# Fitting a minibinder to a cyanobacterial Tol periplasmic protein

The target is a Tol biopolymer transporter periplasmic protein from Cyanophyceae, possibly a single domain of it. The site mixes hydrophobic strand residues with loops bearing prolines, glycines and charges. The chemical problem was to cover the nonpolar surface without stranding the polar groups beside it.

Target sequence: MAGLSTAGCSGRSRRAPSGLLSAQQQQPSLSGDGSKLAVIADQRGRPTVQLRDLKSGQPLQLRHFSRHQPHSSPSLSWNGRYLAAVIQRGNRRLVLIEDRLTGRAHPLRLPAGRDPVTLSLAPDARELAVQTAEQGRWQVEVFNLSELLEADRAGGRRETTTMQDP

Starting 84-residue binder: MKFPSAFGAIREKISDEFVKEAEIKKLSKDRRGVIIYFKDGGFVVLFFKKNKKTGKFELHKSSNYEEVIKKLKKVIKKIIKKLN

All structures and outcomes here were inferred from computer predictions, and none was measured. Each step made replacements in the parent sequence, the best binder up to that point.

## Step 1: R11K/E17K/K29S

The binder's Arg11, Glu17 and Lys29 lay in loops, without steady target contact. Replacing them was expected to weaken binding greatly. No reliable pose emerged, which the contacts did not explain.

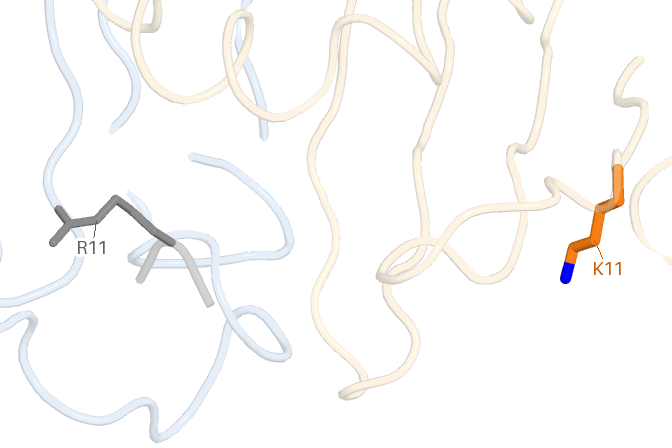
R11K is overlaid on the parent pose, old side chain gray and new orange, with no target residue (otherwise blue) near enough to draw. These views use one predicted model apiece and draw its polar contacts as dashes; some don't hold up in repeat predictions, and the text doesn't count them.

## Step 2: I14L/F47W/N64W

The binder's Ile14 had no steady contact, while Phe47, on strand 3, rested against target Ala122, Pro123 and Glu127. Asn64, in the helix, touched target Leu30 and hydrogen-bonded to its backbone. With these replacements, the modelled complex seemed far more tightly bound, and the variant became the parent sequence.

In a shifted pose, Trp47 also reached target Leu121, Ala129 and Val142. Trp64 gave up the hydrogen bond but covered Pro28, Ser29 and Leu30, and Leu14 stayed off the interface. The larger rings may have buried more surface, but no replacement could be credited alone.

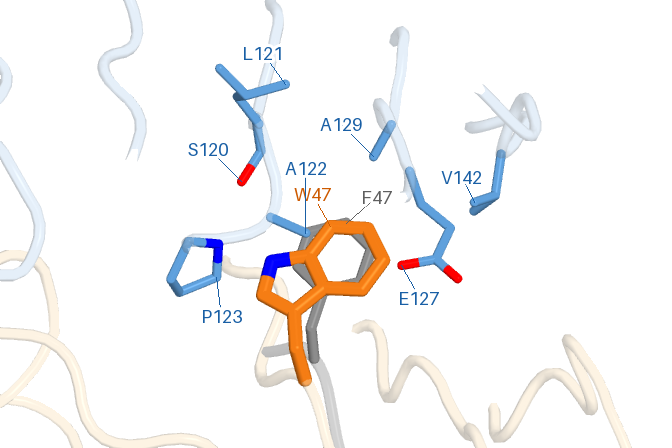
F47W is shown with target Leu121, Ala122, Pro123, Glu127, Ala129 and Val142.

## Step 3: F3Y/K13E/W64V

The binder's Phe3 touched target Leu54, Lys13 had no steady partner, and Trp64 covered Pro28 through Leu30. In this variant, the binder's predicted hold was much weaker. Tyr3 and Glu13 found no partners, and Val64 met only target Leu4 and Leu30 as the pose shifted. Valine, which offers neither a broad ring nor a hydrogen-bonding side chain, may have suited this loop poorly.

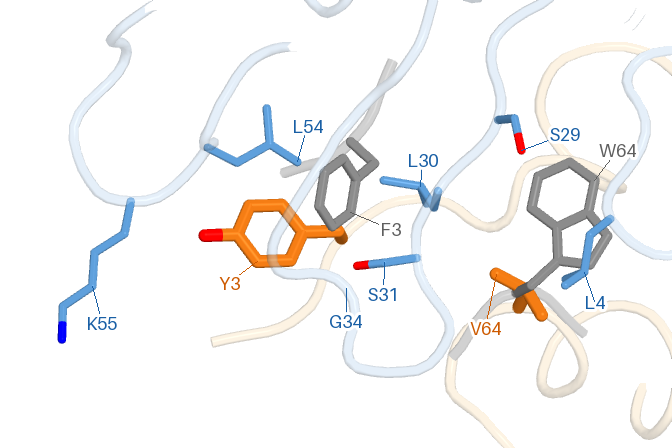
W64V and F3Y are shown with target Leu4, Ser29, Leu30 and Leu54.

## Step 4: A6M/F7K/F43M

The binder's Ala6 touched target Pro28, Phe7 had no steady contact, and Phe43, on strand 3, lay across Thr118, Gln131 and Val140. The computed binding call was a large loss. Met6 and Lys7 made no steady contact, Met43 lost Thr118, and the shift cost binder Ser63 its backbone-to-backbone hydrogen bond with target Gly32. A flexible methionine perhaps covered the strands less well than a flat ring.

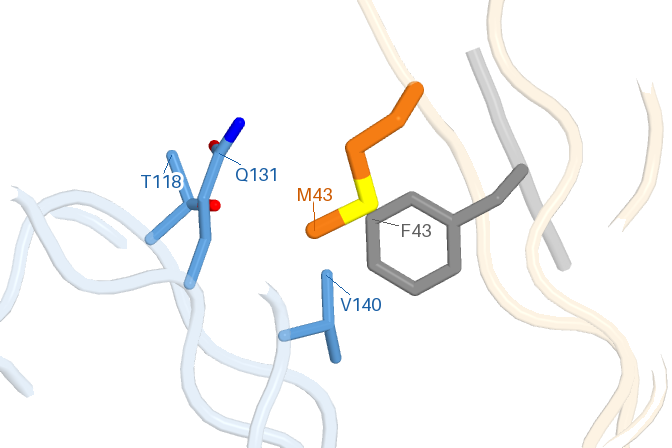
F43M is shown with target Thr118, Gln131 and Val140.

## Step 5: W47Q/S63K/W64E

The binder's two tryptophans covered the target patches around Ala122 and Leu30, and Ser63 hydrogen-bonded to the backbone of Gly32 and Gly34. These replacements were expected to weaken binding severely. No dependable pose formed, plausibly because polar side chains displaced two large packing surfaces at once.

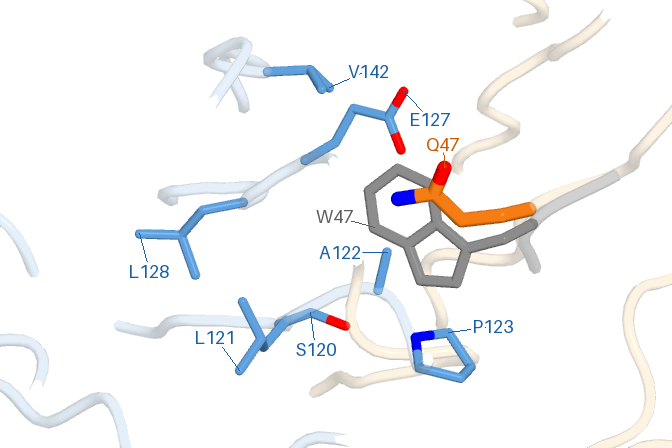
W47Q is overlaid on the parent pose near target Leu121, Ala122, Pro123 and Glu127.

## Step 6: W47M/H60E/W64P

These replacements involved both tryptophans and binder His60, a loop residue lying against target Pro123 and Asp124. The modelled complex seemed far more loosely bound. In a different pose, Met47 touched only target Glu127, Glu60 had no steady partner, and Pro64 met Pro123. Lost ring packing and repulsion between Glu60 and target Asp124 were both possible causes.

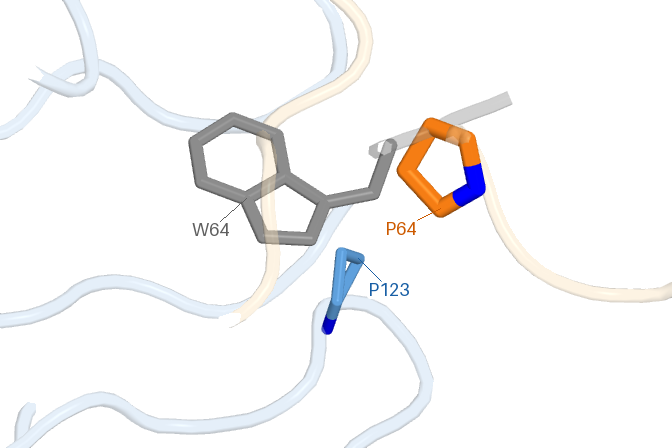
W64P is shown with target Pro123, the parent binder overlaid on the new pose.

## Step 7: I10N/W47F/W64N

The binder's Ile10 had no steady contact, while Trp47 and Trp64 still covered their patches and were returned to the starting residues. The predicted hold was stronger, and this variant became the parent sequence.

Phe47 again met target Ala122, Pro123 and Glu127, and Asn64 recovered its hydrogen bond to Leu30. Binder Val45 regained target Ala129, and Ser62 and Tyr65 settled against Pro123. The tryptophans were therefore dispensable. Only Asn10 and Leu14 now differed from the start, and neither touched the target steadily. They may have acted through the binder's own conformation.

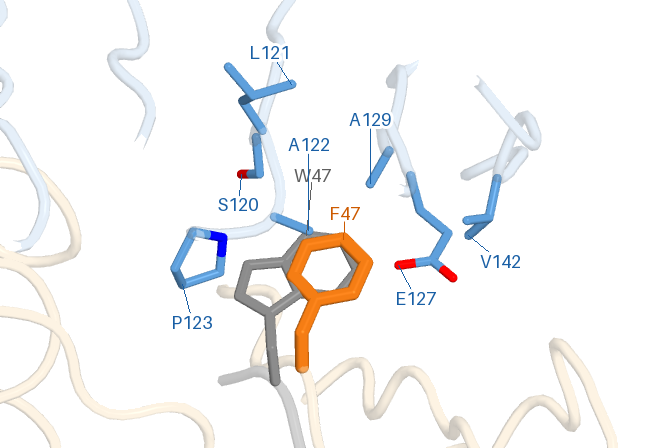
W47F is shown with target Ala122, Pro123, Glu127 and neighboring residues.

## Step 8: A9K/R31K/S63K

The binder's Ala9 had no steady contact. Arg31, on strand 2, formed salt bridges with target Asp124 and Glu127 and lay against Arg126, while Ser63 touched Leu30 and bonded to Gly32 and Gly34. The predicted binding call was a large loss.

Lys9 made no contact, and Lys31 kept both salt bridges but lost the packing. Lys63 brushed target Gly32 through Gly34, retaining only the backbone-to-backbone bond. Preserving the charge pairs was apparently insufficient, and serine's small hydroxyl group may have fitted the glycine loop better.

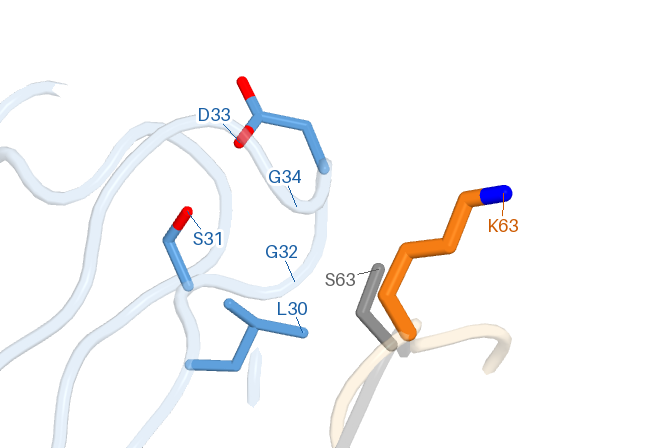
S63K is shown with target Leu30 through Gly34.

## Step 9: K2L/K25L/F43K

The binder's Lys2 touched target Leu21, Lys25 grazed Val140 and Val142, and Phe43 covered Gln131 and Val140. The replacements were expected to weaken binding sharply. Leu2 moved to target Leu148, Leu25 only grazed Val142, and Lys43 kept Gln131 but lost Val140. A charged side chain was probably a poor cover for that valine.

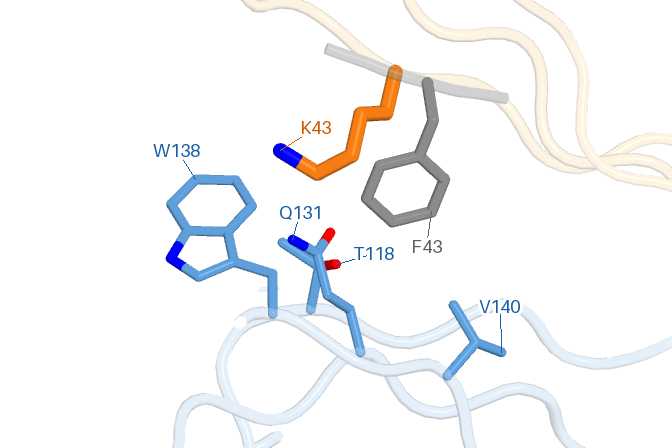
F43K is shown with target Thr118, Gln131, Trp138 and Val140.

## Step 10: F3E/A6K/S62E

The binder's Phe3 now lacked a steady partner, Ala6 touched target Pro28, and Ser62 touched Pro123. With these replacements, the computed complex seemed far more loosely bound. No pose was reliable, perhaps because long, charged side chains fitted badly where small ones had met prolines.

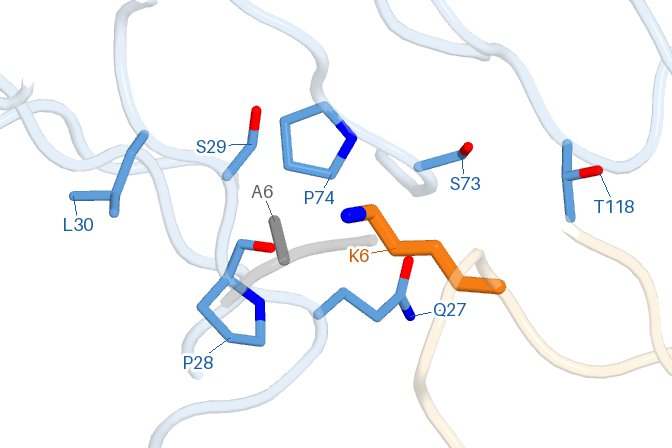
A6K is overlaid on the parent pose near target Gln27 through Leu30.

## Step 11: V45W/F47L/K61F

The binder's Val45, on strand 3, sat on target Ser120 and Ala129, Phe47 on the Ala122 patch, and Lys61 on Trp78. The modelled hold was much weaker. In a different pose, Trp45 spread to target Ala122 and Glu127, Leu47 scarcely reached Glu127, and Phe61 met Pro123. The bulky tryptophan may have intruded on its neighbor's space.

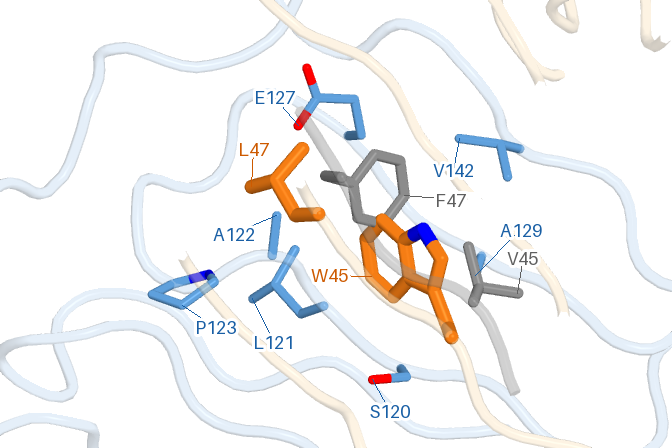
V45W and F47L are shown with target Ser120 through Pro123, Glu127 and Ala129.

## Step 12: F3L/L27M/S63T

The binder's Phe3 had no steady contact, Leu27 on strand 1 met target Glu127 and Val142, and Ser63 bonded to the glycine loop. The computed binding call was a large loss. Leu3 found target Leu30, but Met27 kept only Val142, and Thr63 merely grazed Gly32, without the hydrogen bonds. Even an added methyl group may have crowded this loop.

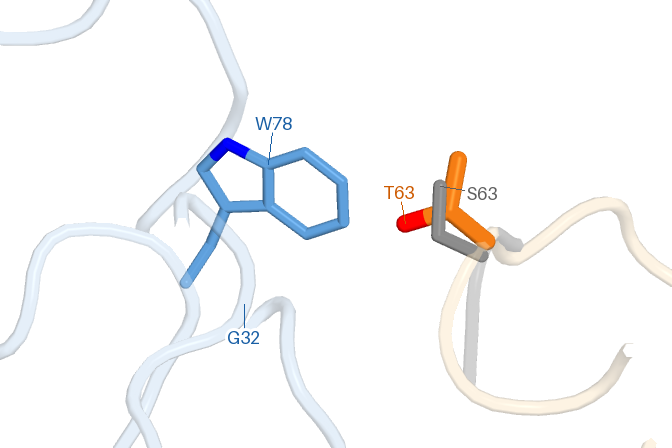
S63T is shown with target Gly32 and Trp78, the parent binder overlaid on the new pose.

## Step 13: K25M/G41V/V45M

The binder's Lys25 grazed target Val140 and Val142, Gly41 had no steady contact, and Val45 sat on Ser120 and Ala129. The replacements were expected to weaken binding greatly. No trustworthy pose appeared. Extra bulk at 41 or 45 may have disturbed strand 3 or its fit.

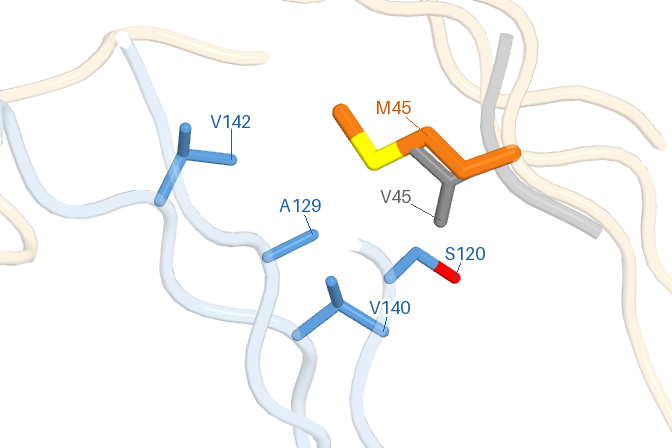
V45M is overlaid on the parent pose near target Ser120, Ala129, Val140 and Val142.

## Step 14: K25Q/H60Y/S62V

The binder's Lys25 made only glancing contacts, while His60 and Ser62 both met target Pro123, with His60 also on Asp124. The modelled complex seemed far more loosely bound. In a different pose, Gln25 hydrogen-bonded to the backbone of target Leu30 and Ser31, but Tyr60 and Val62 had no steady partners. The new bonds apparently could not make up for leaving Pro123.

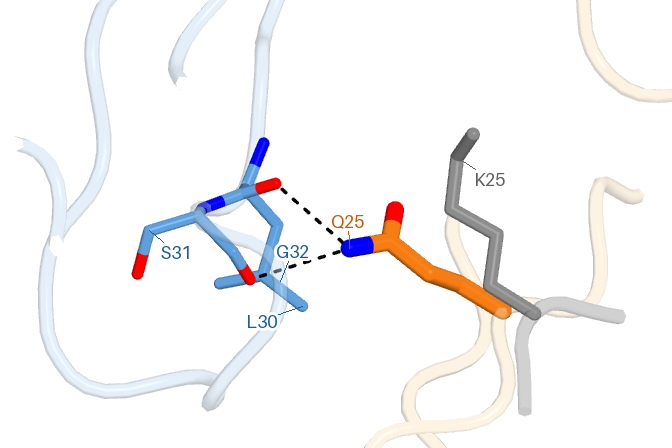
K25Q is shown with target Leu30 through Gly32, the parent binder overlaid on the new pose.

## Step 15: F3Y/R31W/F47N

The binder's Phe3 had no steady partner, Arg31 paired with target Asp124 and Glu127, and Phe47 packed beside them. In this variant, the predicted hold was much weaker. No convincing pose remained, probably because the salt bridges and the adjacent ring packing were removed together.

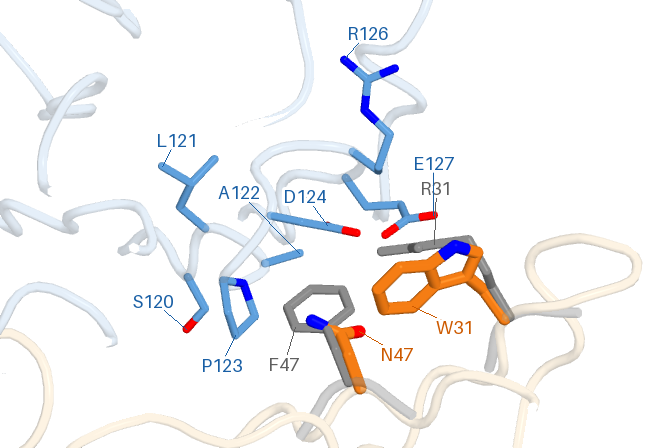
F47N and R31W are overlaid on the parent pose near target Ala122, Pro123, Asp124 and Glu127.

## Step 16: F3Y/A6I/F7M

Of these three binder loop residues, only Ala6 had a steady contact, with target Pro28. The predicted binding call was essentially no change, and the parent sequence was kept. As the pose shifted, Tyr3 took over target Pro28, Ile6 lost contact, and Met7 reached Thr118 through Ser120. This loop seemed able to trade one uncharged contact for another.

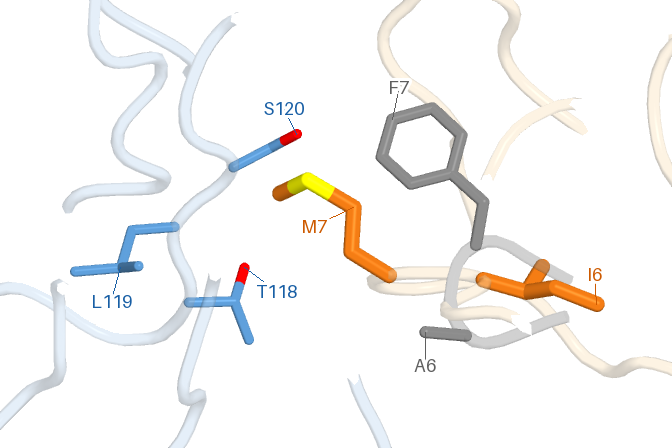
F7M and A6I are shown with target Thr118 through Ser120, the parent binder overlaid on the new pose.

## What the target wants from a binder

The best design came from step 7 and carried I10N/I14L relative to the start.

Final sequence: MKFPSAFGANREKLSDEFVKEAEIKKLSKDRRGVIIYFKDGGFVVLFFKKNKKTGKFELHKSSNYEEVIKKLKKVIKKIIKKLN

Its interface was modelled with confidence, and its predicted binding was far better than the start's, although direct contacts did not explain the gain.

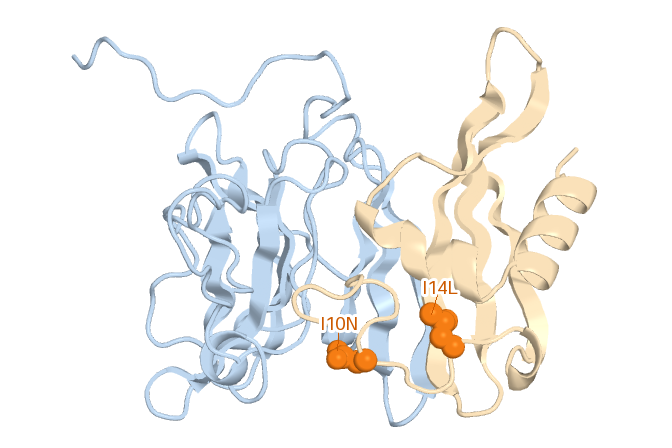
The whole final complex is shown with the target pale blue, the binder pale orange and the changed side chains as orange spheres.

Because replacements came in threes, preferences at single positions remain inferences. On the binder's strands, the predictions favored an aromatic ring at 47 against target Ala122 and Pro123, Phe43 over Val140, a compact Val45 over Ser120 and Ala129, and Leu27 against Val142. They also favored Arg31 for pairing with target Asp124 and Glu127.

Farther along the binder, they favored His60 and a small Ser62 against target Pro123, and Ser63 bonding to the backbone of Gly32 and Gly34. Beside target Leu30, position 64 accepted either a hydrogen-bonding asparagine or a broad tryptophan. Away from the interface, Asn10 and Leu14 were favored together.

The predictions argued against losing the rings at 43 and 47, enlarging 45, 62 or 63, and placing charged side chains against the target's prolines.